# Side-chain changes in a minibinder against a HicB-like antitoxin domain protein

The binder covered a largely hydrophobic surface formed by the target's C-terminal strand, a stretch near its N-terminus and one side of a helix, with charged residues around the rim. The target was a Planctomycetota protein containing a HicB-like antitoxin domain.

Target sequence: MSDLPIAGDGGMPVPVYDCRVILSPPDADGQIAARVASLPEITATGKVERDLLQRIVKDFKAALIRYRESGESIPWQDPPEAPADGEQQRWIPVHL

Starting binder, 89 residues: SRVFRAFVQYAKQLGYDVNIYFDENGRLRVVIGGKVIDLNKEEGERFREEFEEKLDKFFDDEYPSKEAFEREFRKILREIAEFARELKQ

Structure prediction before any mutation:
Amino acid sequence: MSDLPIAGDGGMPVPVYDCRVILSPPDADGQIAARVASLPEITATGKVERDLLQRIVKDFKAALIRYRESGESIPWQDPPEAPADGEQQRWIPVHL
Amino acid sequence: SRVFRAFVQYAKQLGYDVNIYFDENGRLRVVIGGKVIDLNKEEGERFREEFEEKLDKFFDDEYPSKEAFEREFRKILREIAEFARELKQ
Repeated sequence: MSDLPIAGDGGMPVPVYDCRVILSPPDADGQIAARVASLPEITATGKVERDLLQRIVKDFKAALIRYRESGESIPWQDPPEAPADGEQQRWIPVHL
Repeated sequence: SRVFRAFVQYAKQLGYDVNIYFDENGRLRVVIGGKVIDLNKEEGERFREEFEEKLDKFFDDEYPSKEAFEREFRKILREIAEFARELKQ
């Protein structure tokens, strides 16, 4: 049983992206709102940042796959959103 | 696996001369900065065991700045080069 050979059997590039997430300060109940700077339709809310970011990444990848499979251009926000005062950012490398 | 190909693709987008692939003979080849390290089957398995999980964790993990994430990327790349060289000793 051999692994893939170098020349042309399925070593196609794997799509990779920077997923920059903007996070609101927690509200009075500890809820954080998150959105993707370059694709703000991808949003989530929650109290635990790590869980929130995992959900954002999952939804981001799913959306990109949907656009690619439909042949639709990805509606990138241009320029990407900038954080407002008090908002934080996270940089997440992702692959499809 | 996909994670090694993803890492190579990401490295190329960041401007690094990196490749990790199987050659014509089924050996795992690691290329960094034009330097080629060929790993036999046993060495390649140890390489995968060492890095597959580390690369899985690199992706989808969050960093507080672009600088912090680039620093982690460079650390992993250095570890790959060092480990591949040590396997050949």

The binder's first helix lay across target Val14 and Val16, while its loop from Phe59 to Tyr63 followed the target strand from Arg90 to His95. Nothing was measured: all structures and outcomes were computed. Each mutant was compared with the parent sequence, meaning the best design up to that point.

## 1. D60E+K66D

D60E+K66D was predicted to be strongly deleterious. In the parent sequence, Asp60 touched target Val57, formed a salt bridge with target Lys61 and shared a backbone hydrogen bond with target Pro93, while binder Lys66 rested on target Trp91. The mutant could not be placed reliably, leaving the fate of these contacts unknown.

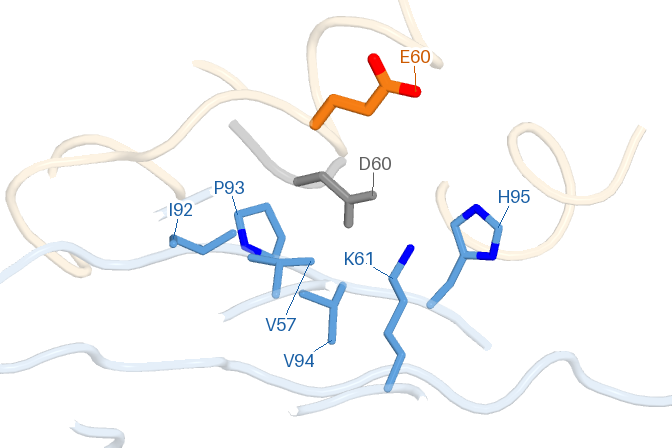
D60E overlaid on the parent pose near target Val57, Lys61 and Pro93, with the old side chain gray, the new one orange and target residues blue. The close-ups each come from a single predicted structure, whose polar contacts are dashed; the text follows the consensus of the predictions, so the two can differ.

## 2. D60N+D61F

The prediction for D60N+D61F was deleterious. Binder Asn60 kept the backbone bond to target Pro93, but left target Val57 and offered target Lys61 only a hydrogen bond. Binder position 61 remained peripheral, and binder Glu62 lost contact with target Arg90. Removing the charge pair may have contributed.

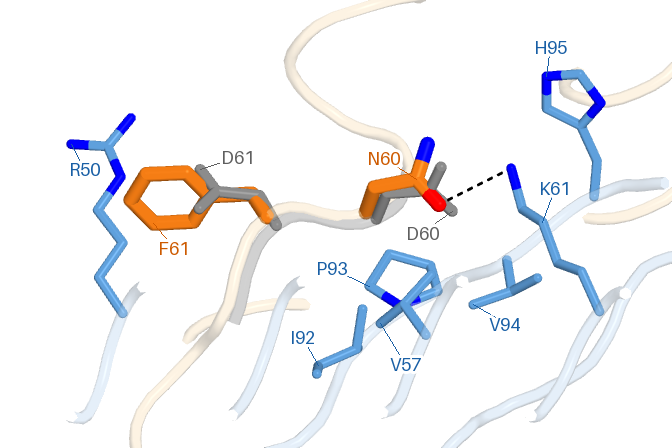
D60N+D61F with target Arg50, Val57, Lys61 and Pro93.

## 3. Y21I+E24F

Y21I+E24F was predicted to be neutral and was not kept. Binder Ile21 settled against target Ile6, which tyrosine had only grazed. Binder Phe24 brushed target Ala7 and Gly8, where glutamate had made no lasting contact. Extra hydrophobic contact here apparently offered little.

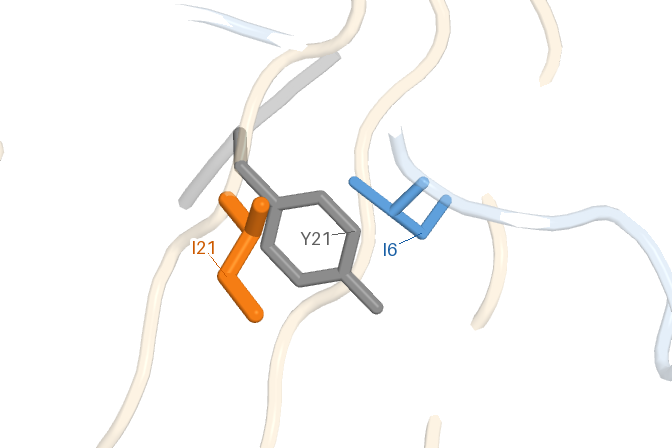
Y21I beside target Ile6.

## 4. V3Y+R5Q

Together, V3Y+R5Q were predicted to be highly deleterious. In the binder's first helix, Gln5 still touched target Val14 but lacked arginine's hydrogen bond to the backbone of target Met12. That loss, or the bulk of binder Tyr3, may have outweighed two gains: fuller contact from Tyr3 to target His95, and a salt bridge from binder Asp61 to target Arg50.

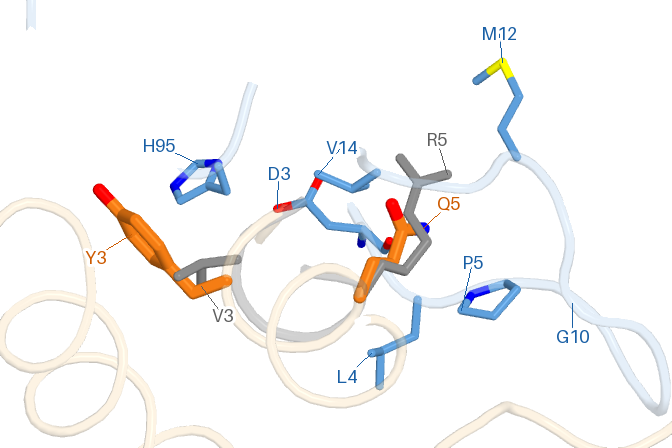
V3Y+R5Q with target Met12, Val14 and His95.

## 5. R2E+D60E

A strongly deleterious effect was predicted for R2E+D60E. Binder Glu2 stayed on target Val14 but lost arginine's hydrogen bond to the backbone of target Leu96. Binder Glu60 preserved both polar contacts of aspartate, yet no longer touched target Val57. Either loss could have mattered, and a new contact between binder Tyr21 and target Pro5 did not compensate.

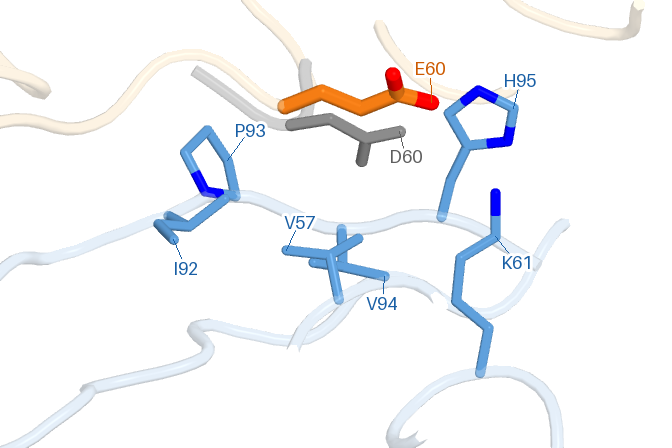
D60E with target Val57, Lys61 and Pro93.

## 6. S65W+K66W

S65W+K66W was predicted to be markedly deleterious. Binder Ser65 had skimmed target Trp91, whereas Trp65 found no steady partner. In the binder's third helix, Trp66 lay against target Trp91, as lysine had. These small contact differences did not explain so large a penalty.

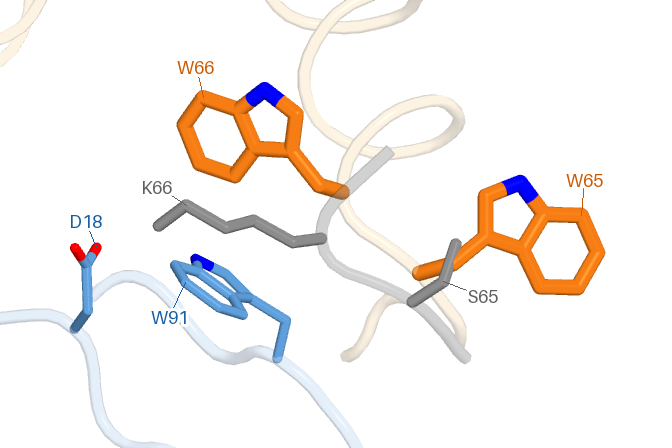
S65W+K66W near target Asp18 and Trp91.

## 7. R2W+F22L

R2W+F22L came out as deleterious in the prediction. Binder Trp2 retained contact with target Val14 but, like glutamate, lost the bond to target Leu96, suggesting that packing alone could not replace arginine. Binder position 22 only grazed the target's N-terminal segment with either side chain.

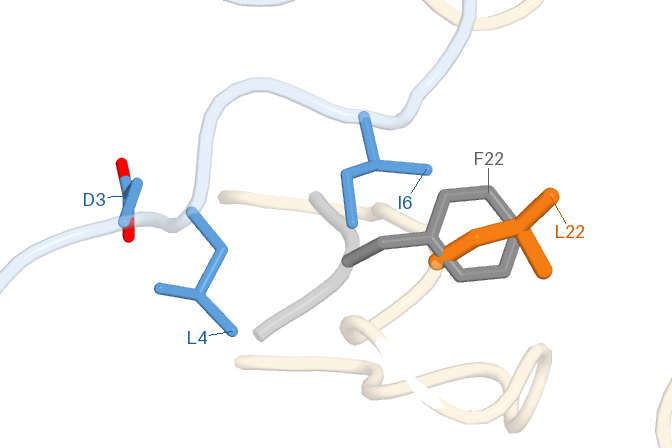
F22L near target Asp3, Leu4 and Ile6.

## 8. D60G+Y63R

The mutant D60G+Y63R was predicted to be severely deleterious, and no dependable bound arrangement emerged. Binder Asp60 and Tyr63 had made backbone hydrogen bonds to target Pro93 and Trp91, respectively. Glycine removed the charge facing target Lys61 and may have loosened the loop, while arginine replaced a ring suited to packing against target Pro93.

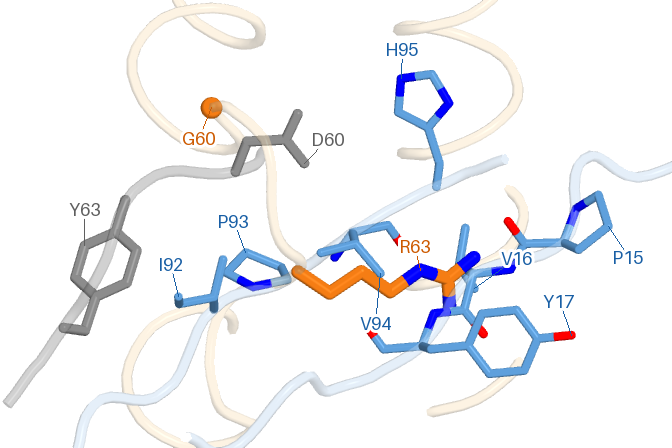
D60G+Y63R overlaid on the parent pose, with target Val16 and Ile92 to His95.

## 9. Y21R+D61T

The mutant Y21R+D61T was predicted to be beneficial and became the parent sequence. On the binder's first strand, Arg21 formed a salt bridge with target Asp9, replacing tyrosine's glancing contact with target Ile6. Binder Thr61 stayed marginal and no longer approached target Arg50. The new charge pair was a plausible cause, but neither change was tried alone.

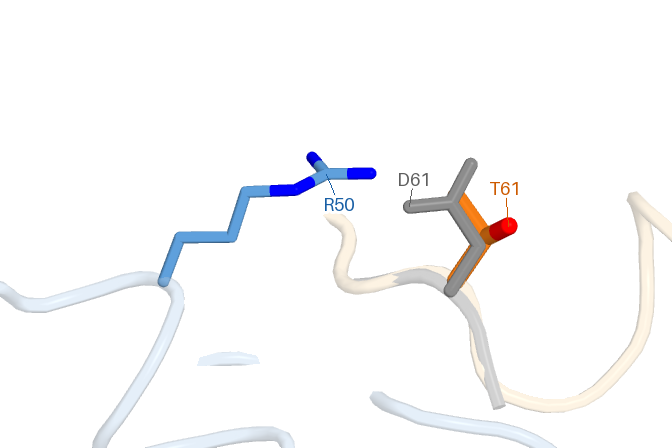
D61T near target Arg50.

## 10. F59M+Y63W

For F59M+Y63W, the predicted effect was strongly deleterious. Binder Phe59 had covered target Pro93, Val94 and His95, and binder Tyr63 had also leaned on that proline. The mutant's position was uncertain, so a poorer fit of flexible methionine or bulky tryptophan could only be inferred.

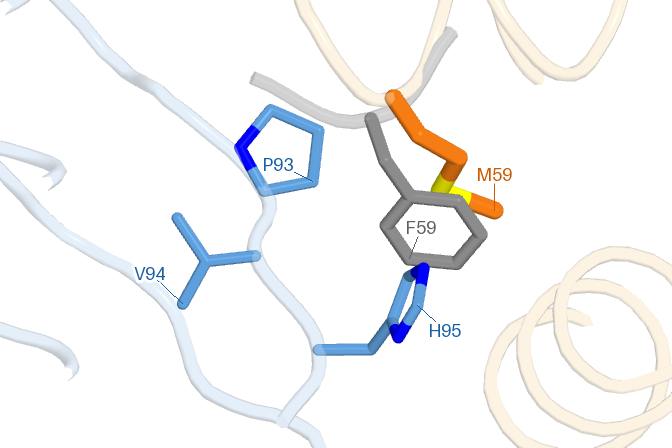
F59M overlaid on the parent pose beside target Pro93, Val94 and His95.

## 11. A6L+Y10Q

A6L+Y10Q was predicted to be highly deleterious, with no reliable complex. Binder Ala6 had fitted against target Val14 and His95, where leucine may have been too large. Binder Tyr10 had touched target Val16, Asp18 and Pro93 and hydrogen-bonded to that aspartate, contacts that the shorter glutamine might not have sustained.

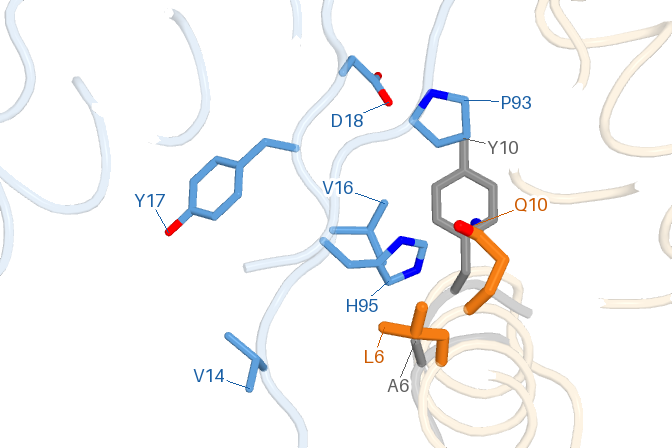
A6L+Y10Q with target Val14, Val16, Asp18, Pro93 and His95.

## 12. D60M+F69N

The prediction for D60M+F69N was severely deleterious, and the binding geometry was unresolved. Methionine had no charge to replace binder Asp60 opposite target Lys61. Small, polar asparagine was probably also a poor substitute for binder Phe69, which had rested on target Trp91 and Pro93.

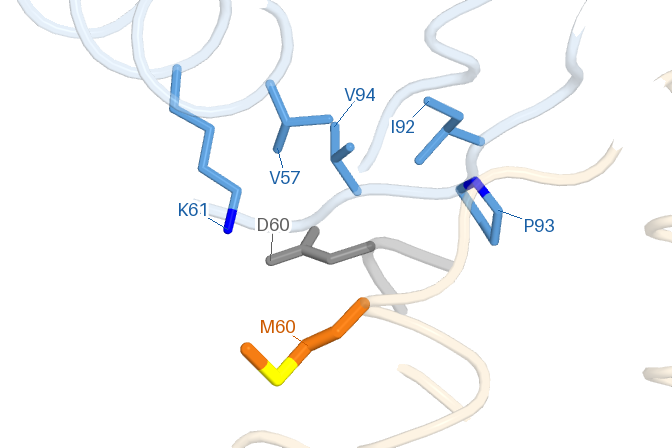
D60M overlaid on the parent pose near target Val57, Lys61 and Pro93.

## 13. R2E+P64E

R2E+P64E was predicted to be deleterious. Binder Glu64 lay against target Arg90, which proline had scarcely reached. Binder Glu2 again kept target Val14 and lost the bond to target Leu96. Because that leucine ended the target chain, its terminal carboxylate may have favored arginine over an acid.

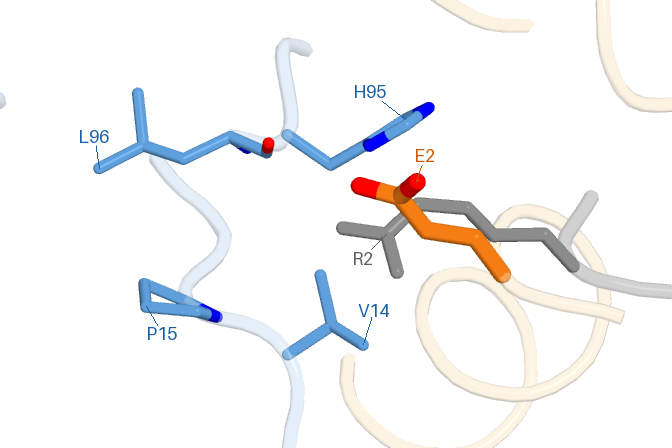
R2E with target Val14, Pro15, His95 and Leu96.

## 14. Y63M+P64Q

A neutral effect was predicted for Y63M+P64Q, so the parent sequence stood. Binder Met63 kept the backbone bond to target Trp91 but gave up packing against target Pro93, while binder Gln64 gained packing and a hydrogen bond with target Arg90. Binder Glu62 also came near the like-charged target Glu49. Gains and losses may have cancelled.

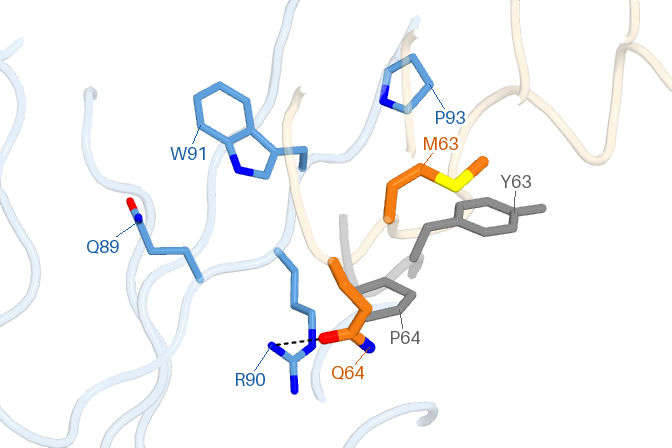
Y63M+P64Q with target Gln89, Arg90, Trp91 and Pro93.

## 15. Y10K+E62V

Y10K+E62V was predicted to be beneficial and was carried forward. Binder Lys10 stayed on target Val16, left target Pro93 and replaced tyrosine's hydrogen bond to target Asp18 with a salt bridge. Binder Val62 met target Leu53, Arg90 and Ile92, as glutamate had, perhaps suiting this partly hydrophobic patch better. Elsewhere, binder Gln13 gained a hydrogen bond to the backbone of target Val16, and binder Asp60 lost contact with target Val57.

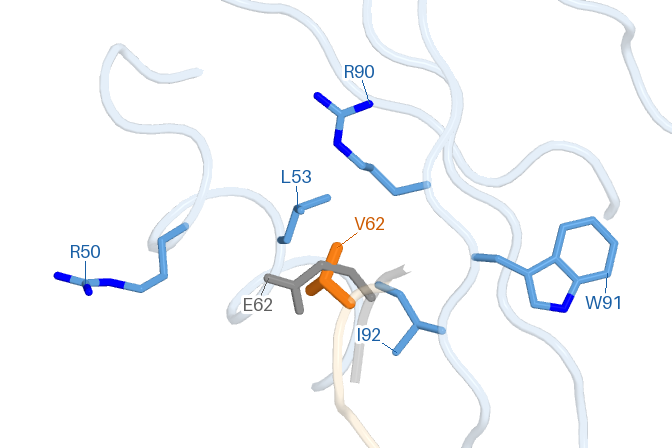
E62V with target Leu53, Arg90 and Ile92.

## 16. V62P+F69M

For V62P+F69M the prediction was beneficial, and both changes were kept. Binder Pro62 retained valine's three partners and may have stiffened the loop. Binder Met69 preserved phenylalanine's contacts with target Trp91 and Pro93 and also reached target Asp18. Binder Asp60 regained target Val57, while binder Tyr63 lost packing against target Trp91. The two changes' contributions could not be separated.

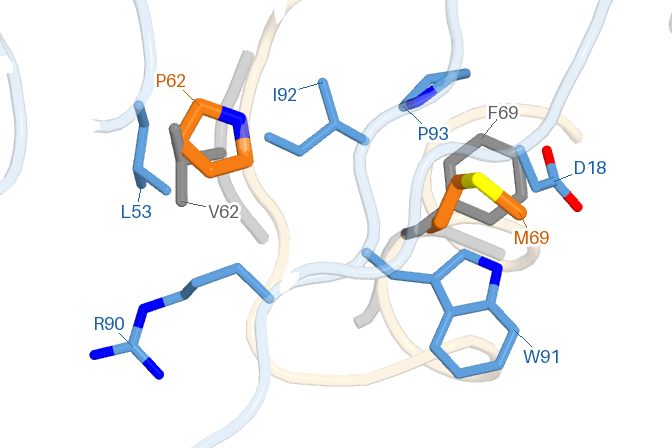
V62P+F69M with target Asp18, Leu53 and Arg90 to Pro93.

## What the predictions favored

Mutant 16 was the best design, with predicted binding far better than that of the start. It carried Y10K+Y21R+D61T+E62P+F69M, and its interface was modelled with confidence.

Final sequence: SRVFRAFVQKAKQLGYDVNIRFDENGRLRVVIGGKVIDLNKEEGERFREEFEEKLDKFFDTPYPSKEAMEREFRKILREIAEFARELKQ

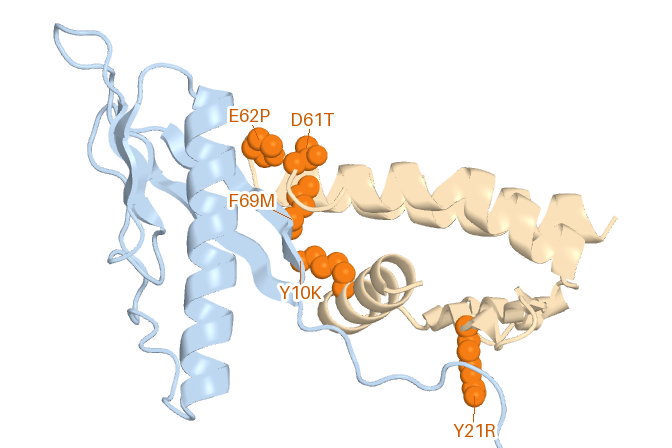
The final complex, with the target pale blue, the binder pale orange and side chains that differ from the start shown as orange spheres.

Along the target's C-terminal strand, the predictions favored a binder loop with backbone hydrogen bonds from positions 60 and 63. The best version placed Phe59 over target Pro93 to His95, Asp60 opposite target Lys61, and a compact nonpolar residue, proline, at 62 against target Leu53 and Ile92. A hydrophobic side chain at binder position 69 covered target Trp91 and Pro93.

On the binder's first helix, the favored designs had arginines at 2 and 5 to bond with the target backbone, a small residue at 6, and lysine at 10 facing target Asp18. A positive charge near target Asp9 also appeared useful, although in the final complex binder Arg5 supplied that salt bridge in place of Arg21.

Since changes came in pairs, these preferences remained inferences. The predictions argued against replacing binder Arg2 or Asp60, which was deleterious in every pairing tried, and more tentatively against added bulk at binder positions 3, 6, 65 and 66 or a small polar residue at 69.